# Fitting a minibinder to the sheet of an NTF2 domain protein

An exposed β-sheet poses a double chemical problem. Its edge offers backbone groups that need precisely aligned hydrogen-bond partners, while its face mixes greasy side chains with polar and charged ones that are costly to pull out of water. Here the site, formed mostly of strands, belonged to a putative nuclear transport factor 2 (NTF2) domain protein from Eurotiomycetes, an orthologue of AFUA_4G07835.

Target sequence: MAPTEDAYAKVSTEAATEFVQSFYPALQSNRATIASFYSSPPSTIVFNGNPVADGNAVQEIFVSQMPPTHYEVQSFDCQIINKQYPTATIGRQIDPRKDISILVVVSGYVRFGESRDLPQRGFSETFVLVPNPSSEGGKGKRRRDWLIQTQNFRLVV

Starting minibinder, 88 residues: GERYYYDPSAEADPDVPGSSAQTINLKPTRDPLFFAFQLEAHGLAAQFVRELQAAAPGESGETDAEILARFLRRMDDLQQRYEELRNQ

The two are predicted to dock like this:
């Protein structure tokens, strides 16, 4: 009855890949959509040791304060987490996929500023992704399958 | 600079469902210290998953939030160690 490890690996790989391929471009060039990547509070969001309240706050930082950034994702790991994280309002779980979370650890480089002469900084970023509780009626707009519940970004120099 | 690749063939722990970390390598790193950091970060992530799965509800007294906080502290400590190593 239980899904095999291959089925879990496929779900987590597909989810992590879709997430990484959409989130970092949003941080670079579609900052008005940043908040849509995040679950409802409570969430755990830390940027280089600085806590951030929620996804709207992250979006505001990128829209108002962050210089143009250029990410080069080098690699990422993903793993299924079978226990539900402490999220207050994911909604009712009807789909078996709603009983899992995904741990994603991303490594890469980031440049703050437009000039290609500016130095790249190494970064590591950890996410816990949780299922989006939205109903199945959507057509893809704002209907991401997975949302950020936990994020920890660190520059690695 | 030299280039390093993360090895995607890392062994899964067959006793832990979902312990099979899947690694997707997009580009080689040119920084051996950063590569070492990535390997250790991967190990901490795997440990976090094992601790969550070992914590039976109502038996250990440790919550998922406490386990998460410990993982984040370990990641912060790891990052600090690598900053110190780079500045030597």

All structures and binding outcomes described here were computed, and none was measured.

In the starting model, a short binder strand and the following loop paired with the backbone of target Q74, F76 and C78, while two helices lay across the sheet. Each variant was made from, and compared with, the best design so far, called the baseline.

## R30→K

Replacing binder R30 with lysine was predicted to be neutral. Neither side chain kept a lasting contact with the target from this loop position, and the positive charge was preserved. The starting design remained the baseline.

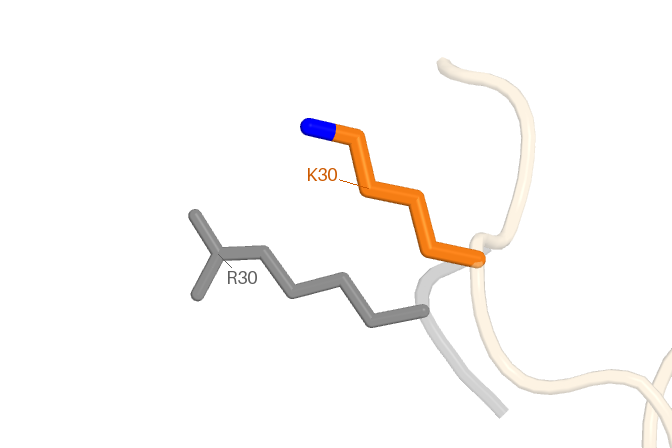
R30→K, with no target residue near enough to draw; close-ups show the old side chain in gray, the new one in orange and target residues in blue. Throughout, dashed lines are the polar contacts of just the one model drawn; some don't hold up in repeat predictions, and the text doesn't count them.

## P57→S

The loop mutation P57→S left the modelled interface about as good as before. Serine allows more backbone freedom than proline and adds a hydroxyl, but neither residue engaged the target consistently. The mutation was not kept.

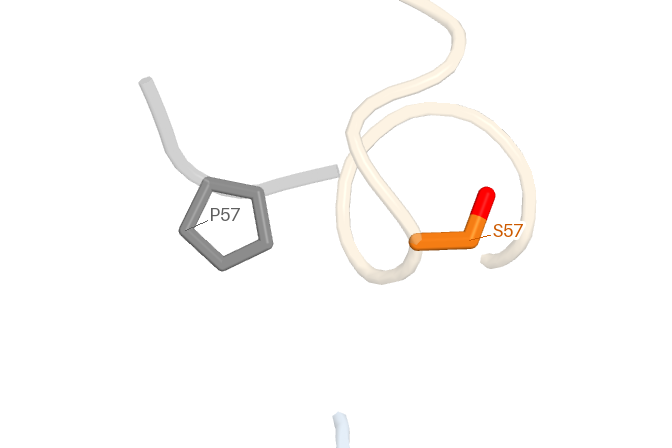
P57→S, with the old binder laid onto the new pose and no target residue close enough to show.

## F71→Y

In the binder's second helix, F71→Y was expected to enhance affinity. Phenylalanine had rested against target T126, and tyrosine preserved that contact while adding a hydrogen bond to the same residue. Threonine carries both a methyl and a hydroxyl, so a ring with a polar tip probably matched it more completely. This variant became the baseline.

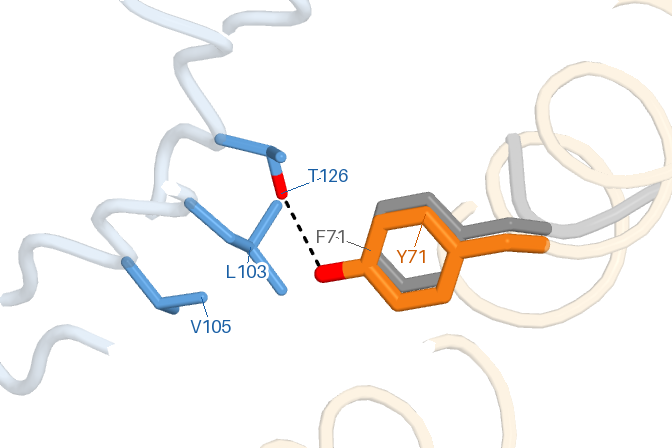
F71→Y beside target L103, V105 and T126.

## A45→T and Q53→N

The calculation disfavored A45→T combined with Q53→N, both in the first helix. Binder A45 had only grazed target Q79, L103 and V105, whereas threonine settled against L103. At binder position 53, a faint contact shifted from target N82 to K83.

New hydrogen bonds appeared elsewhere, to target E5, Y109 and S124, but the one between binder Y71 and target T126 disappeared. That loss may have contributed, although neither mutation could be blamed individually. Both were dropped.

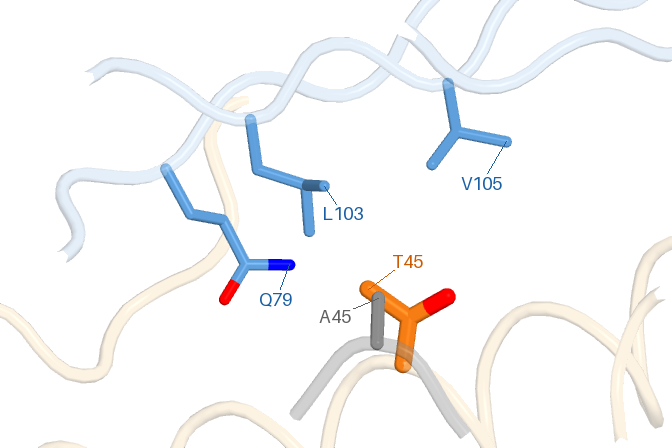
A45→T with target Q79, L103 and V105.

## F34→D

F34→D, in the first helix, was predicted to be deleterious and was discarded. The phenylalanine had covered target S107, G108, Y109 and V156, and with aspartate the binder could not be placed reliably. Glycine leaves room on a sheet surface that a flat ring can fill. A short carboxylate would probably cover that patch poorly and resist losing its water.

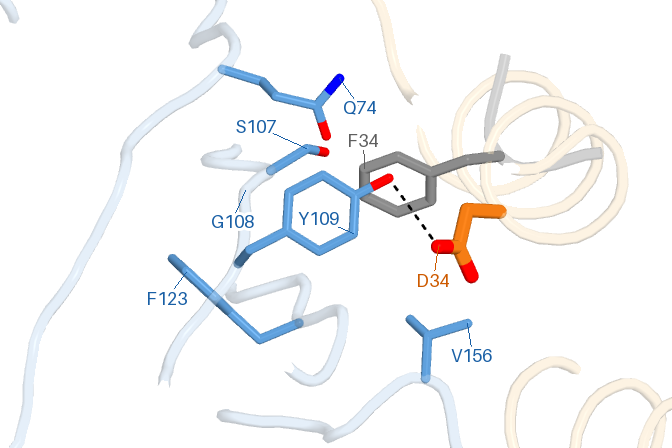
F34→D among target S107, G108, Y109 and V156.

## T29→D and V49→I

With T29→D in a loop and V49→I in the first helix, the modelled interface deteriorated. Isoleucine retained valine's contact with target Q79 and also reached I81 and L103. Aspartate, however, gave up threonine's light touch on target Q74 and Y109, and binder F34 lost contact with target S107. The added hydrophobic packing was not enough to carry the pair, so the baseline stood.

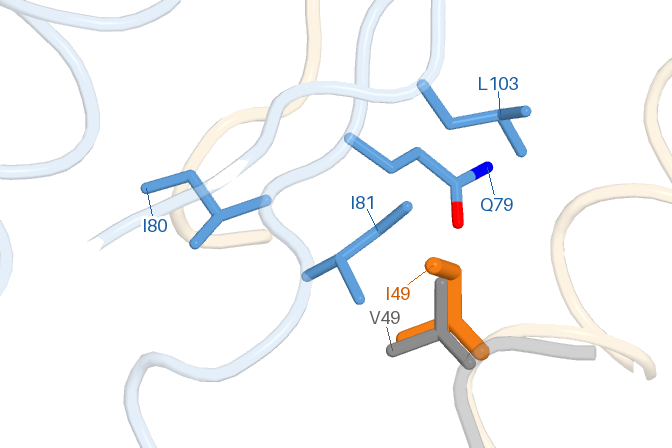
V49→I near target Q79, I81 and L103.

## F34→W and A45→H

Together, the first-helix mutations F34→W and A45→H were expected to hurt badly, and neither was retained. No dependable bound arrangement emerged. Tryptophan may have been too large for the patch around target G108, or histidine too bulky for alanine's place near target L103 and V105. The paired change could not separate these possibilities.

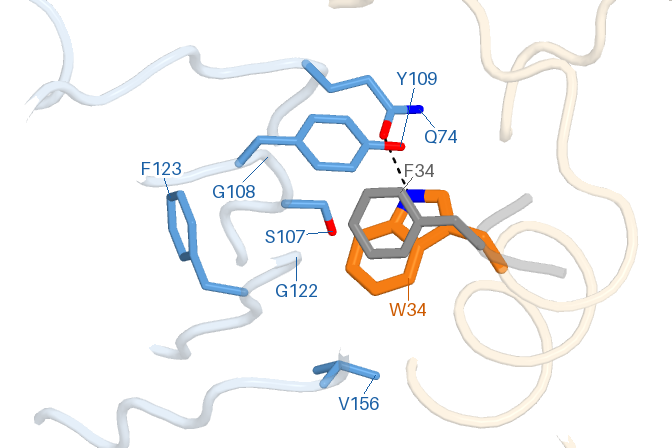
F34→W with target S107, G108, Y109, G122 and V156.

## Q38→F and Y71→H

Pairing Q38→F in the first helix with Y71→H in the second was strongly disfavored by the calculation. In the baseline, binder Q38 hydrogen-bonded to target S75 and S107, and binder Y71 to target T126. The variant's docking was uncertain, but phenylalanine cannot replace an amide's bonds to serine, and the shorter histidine might not have reached the threonine. The baseline was unchanged.

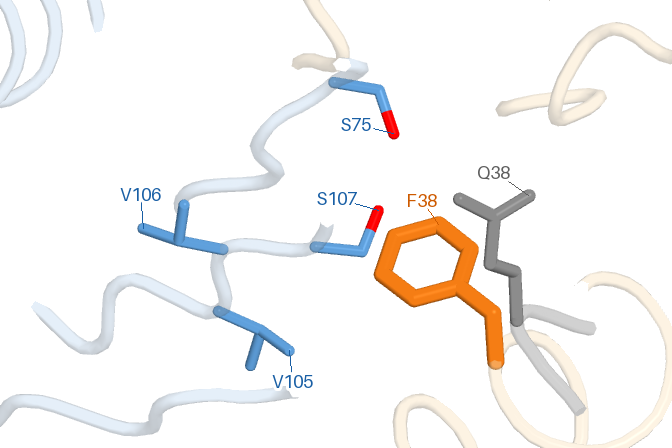
Q38→F beside target S75, V105 and S107.

## L26→Y and A46→E

A variant carrying L26→Y and A46→E was expected to reduce affinity and was set aside. Binder L26, in the loop after the strand, had nestled against target V73 and F76 while its backbone bonded to Q74. Binder A46, in the first helix, had just brushed target Q79. The new complex was too uncertain to interpret, though crowding by tyrosine or an unpartnered glutamate charge was plausible.

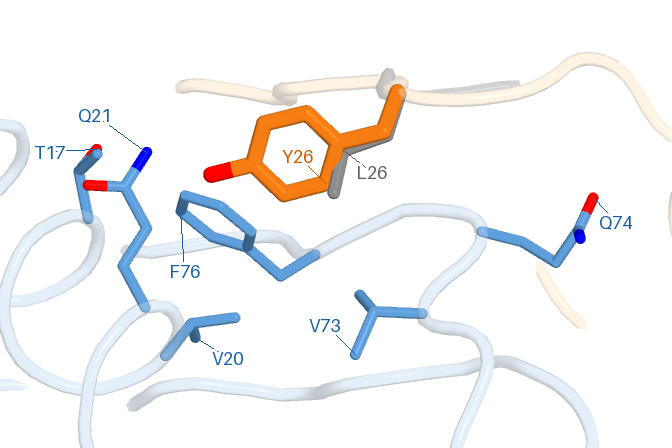
L26→Y amid target V20, V73, Q74 and F76.

## L68→R

The second-helix mutation L68→R was predicted to be highly deleterious. Leucine had lain against target T150, and the arginine variant yielded no trustworthy placement. A long, charged side chain probably suited this spot less well than a compact hydrophobic one, though it might also have disturbed the binder's own fold. Leucine stayed.

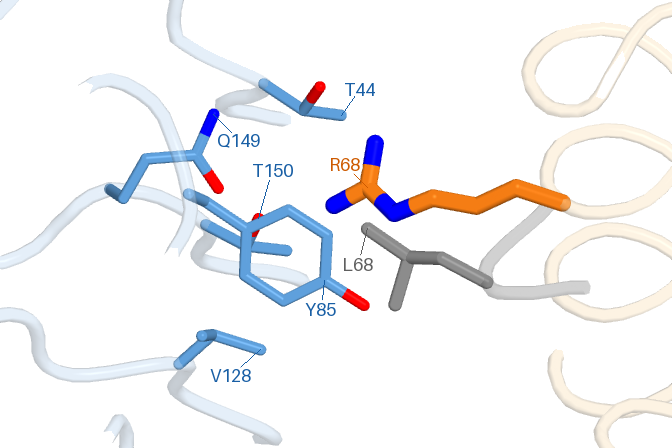
L68→R, with the variant laid onto the earlier design's pose, near target Y85, V128 and T150.

## F48→R and L72→H

Introducing F48→R in the first helix and L72→H in the second was expected to reduce affinity sharply. Binder F48 had leaned on target L103, and binder L72 on target N152. After mutation, the calculation found no convincing way to seat the binder. Setting a charge against leucine was a likely cost, but histidine's share was unknown. Neither change was carried forward.

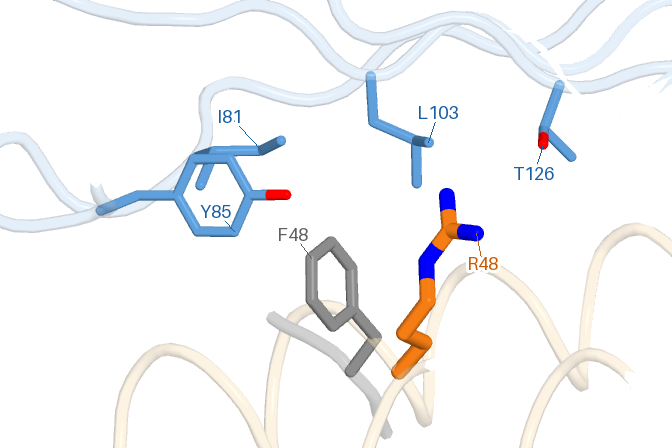
F48→R facing target I81, Y85, L103 and T126.

## Q38→R and Q79→M

The modelled interface improved greatly with the binder mutations Q38→R and Q79→M. In the first helix, arginine kept glutamine's packing and hydrogen bond with target S107, and bonded to target Q74 in place of S75. In the second, methionine retained contacts with target R154 and V156 and added S124. Elsewhere, binder A55 gained a backbone hydrogen bond to target K83, and binder Q80 met target R154.

Arginine's long reach plausibly suited the polar patch, while flexible, nonpolar methionine could fit against valine and the hydrocarbon stem of target R154. Neither mutation was tested alone, so the credit belonged to the pair. Both joined Y71 in the new baseline.

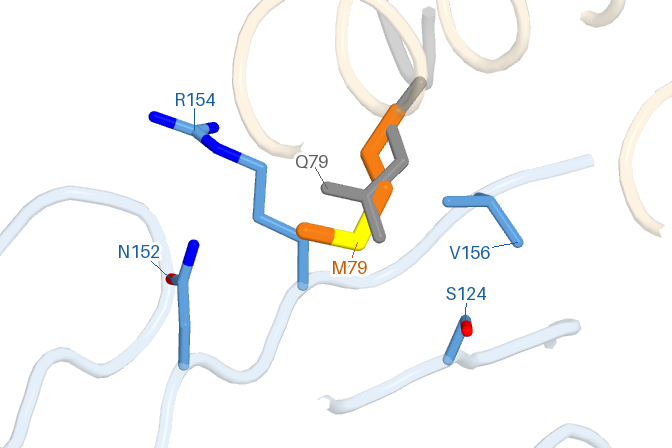
Binder Q79→M among target S124, N152, R154 and V156.

## L26→M

L26→M was predicted to be severely deleterious and was not adopted. From this loop, methionine still touched target V73 and F76 and kept the backbone bond to Q74, but lost leucine's packing against Q74. Binder R38 exchanged its hydrogen bonds to target Q74 and S107 for bonding to S75, and binder F34 lost target G122.

New contacts with target Y85 and Y109 did not compensate. Leucine's branched shape may have helped position the neighboring helix, which would explain why a conservative substitution had such wide effects.

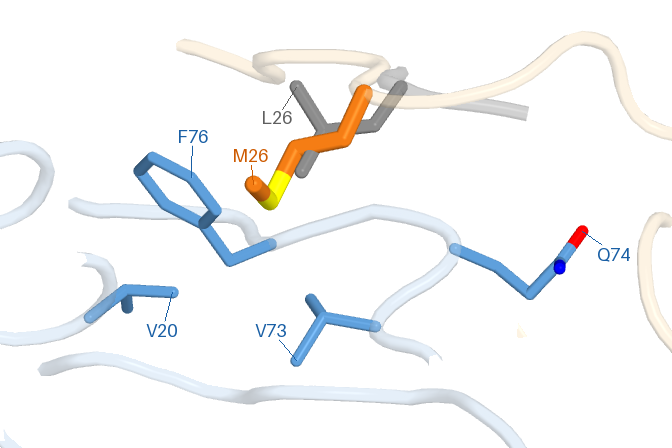
L26→M with target V20, V73, Q74 and F76.

## L26→H and F34→L

When L26→H was combined with F34→L, the modelled interface deteriorated greatly. Histidine maintained the backbone bond to target Q74 but lay against S75 and F76, leaving V73. Binder F34 had spanned target S107, G108, Y109, G122, V156 and V157, whereas leucine reached only Y109. Binder F37, R38 and H42 also lost interactions, suggesting that the first helix sat less snugly. Both mutations were rejected.

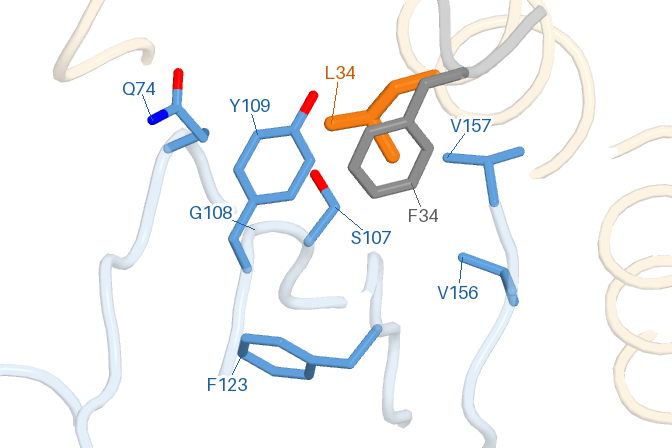
F34→L near target S107, G108, Y109, V156 and V157.

## Q22→R

On the binder's strand, Q22→R was expected to hurt. Like glutamine, arginine touched target A9 and paired through its backbone with target C78, so local contacts did not explain the result. Farther away, the salt bridge from binder K27 to target E72 vanished, along with binder F34's contact with target G122 and binder R38's hydrogen bond to target S107. Glutamine was retained.

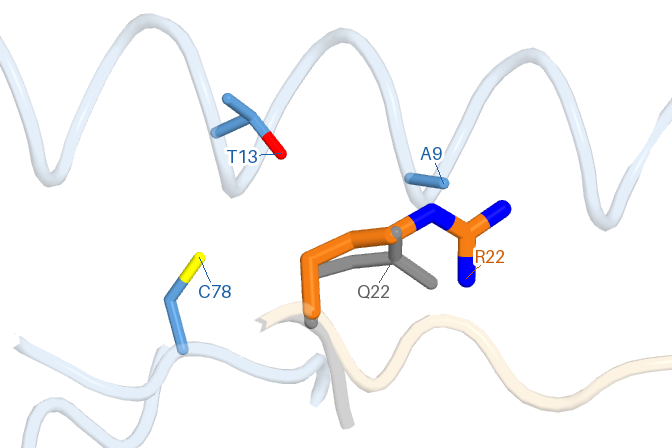
Q22→R beside target A9, T13 and C78.

## A21→L

The calculation favored A21→L, in the loop just before the strand. Alanine had rested on target Q79. Leucine lay against target D77 and C78 instead and made a backbone hydrogen bond to Q79. Binder R38 gained packing against target Q74, although binder T23, F34 and D64 lost packing against target D77, S107 and K83, respectively. The larger side chain may have steadied the entry to the paired strand. This variant became the baseline.

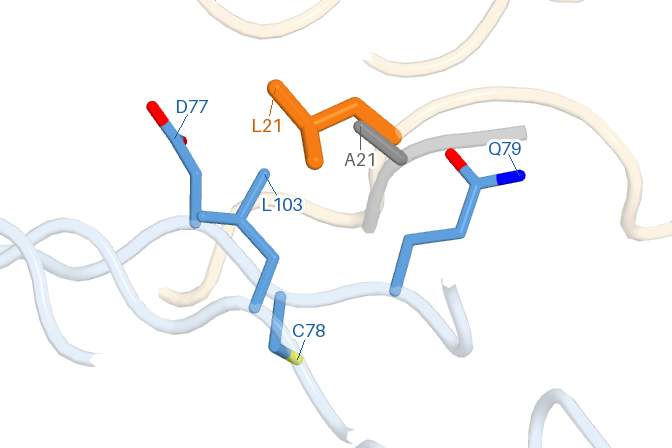
A21→L with target D77, C78, Q79 and L103.

## A21→L, Q38→R, F71→Y and Q79→M together

The best design overall carried these four mutations. It was strongly favored over the start, and its interface was predicted with confidence.

Final sequence: GERYYYDPSAEADPDVPGSSLQTINLKPTRDPLFFAFRLEAHGLAAQFVRELQAAAPGESGETDAEILARYLRRMDDLMQRYEELRNQ

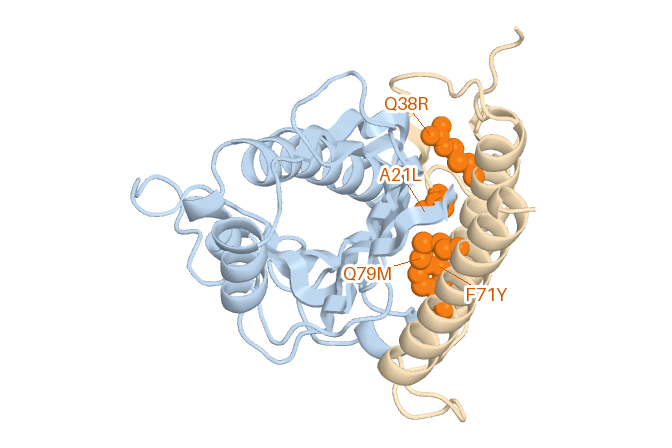
The final complex, with the target in pale blue, the binder in pale orange and side chains that differ from the start as orange spheres.

## What this target wants from a binder

Along the sheet's edge, the predictions favored backbone pairing with target Q74, F76 and C78, flanked by leucines at binder positions 21 and 26. Binder I24 covered target T13 and F76, and binder K27 complemented the charge of target E72.

Across the face, they favored phenylalanine at binder position 34 over target G108 and Y109, tyrosine at 71 to hydrogen-bond with target T126, and leucine at 68. The largest predicted gain paired a long hydrogen-bond donor, binder R38, near target Q74 and S107 with a flexible hydrophobic residue, binder M79, against target S124, R154 and V156. Binder F48 and L72 supplied further nonpolar packing. Binder D76 and E83 formed salt bridges with target R154 and R121, though neither position was varied.

The predictions argued against aspartate at binder position 34, arginine at 22 or 68, and even methionine at 26. Other replacements at 26 and 34, larger residues at 45, phenylalanine at 38 and polar residues at 48 and 72 were disfavored only in paired mutations, so those warnings are less certain. Overall, the calculations favored keeping the hydrophobic anchors in their existing shapes and extending the contacts around them.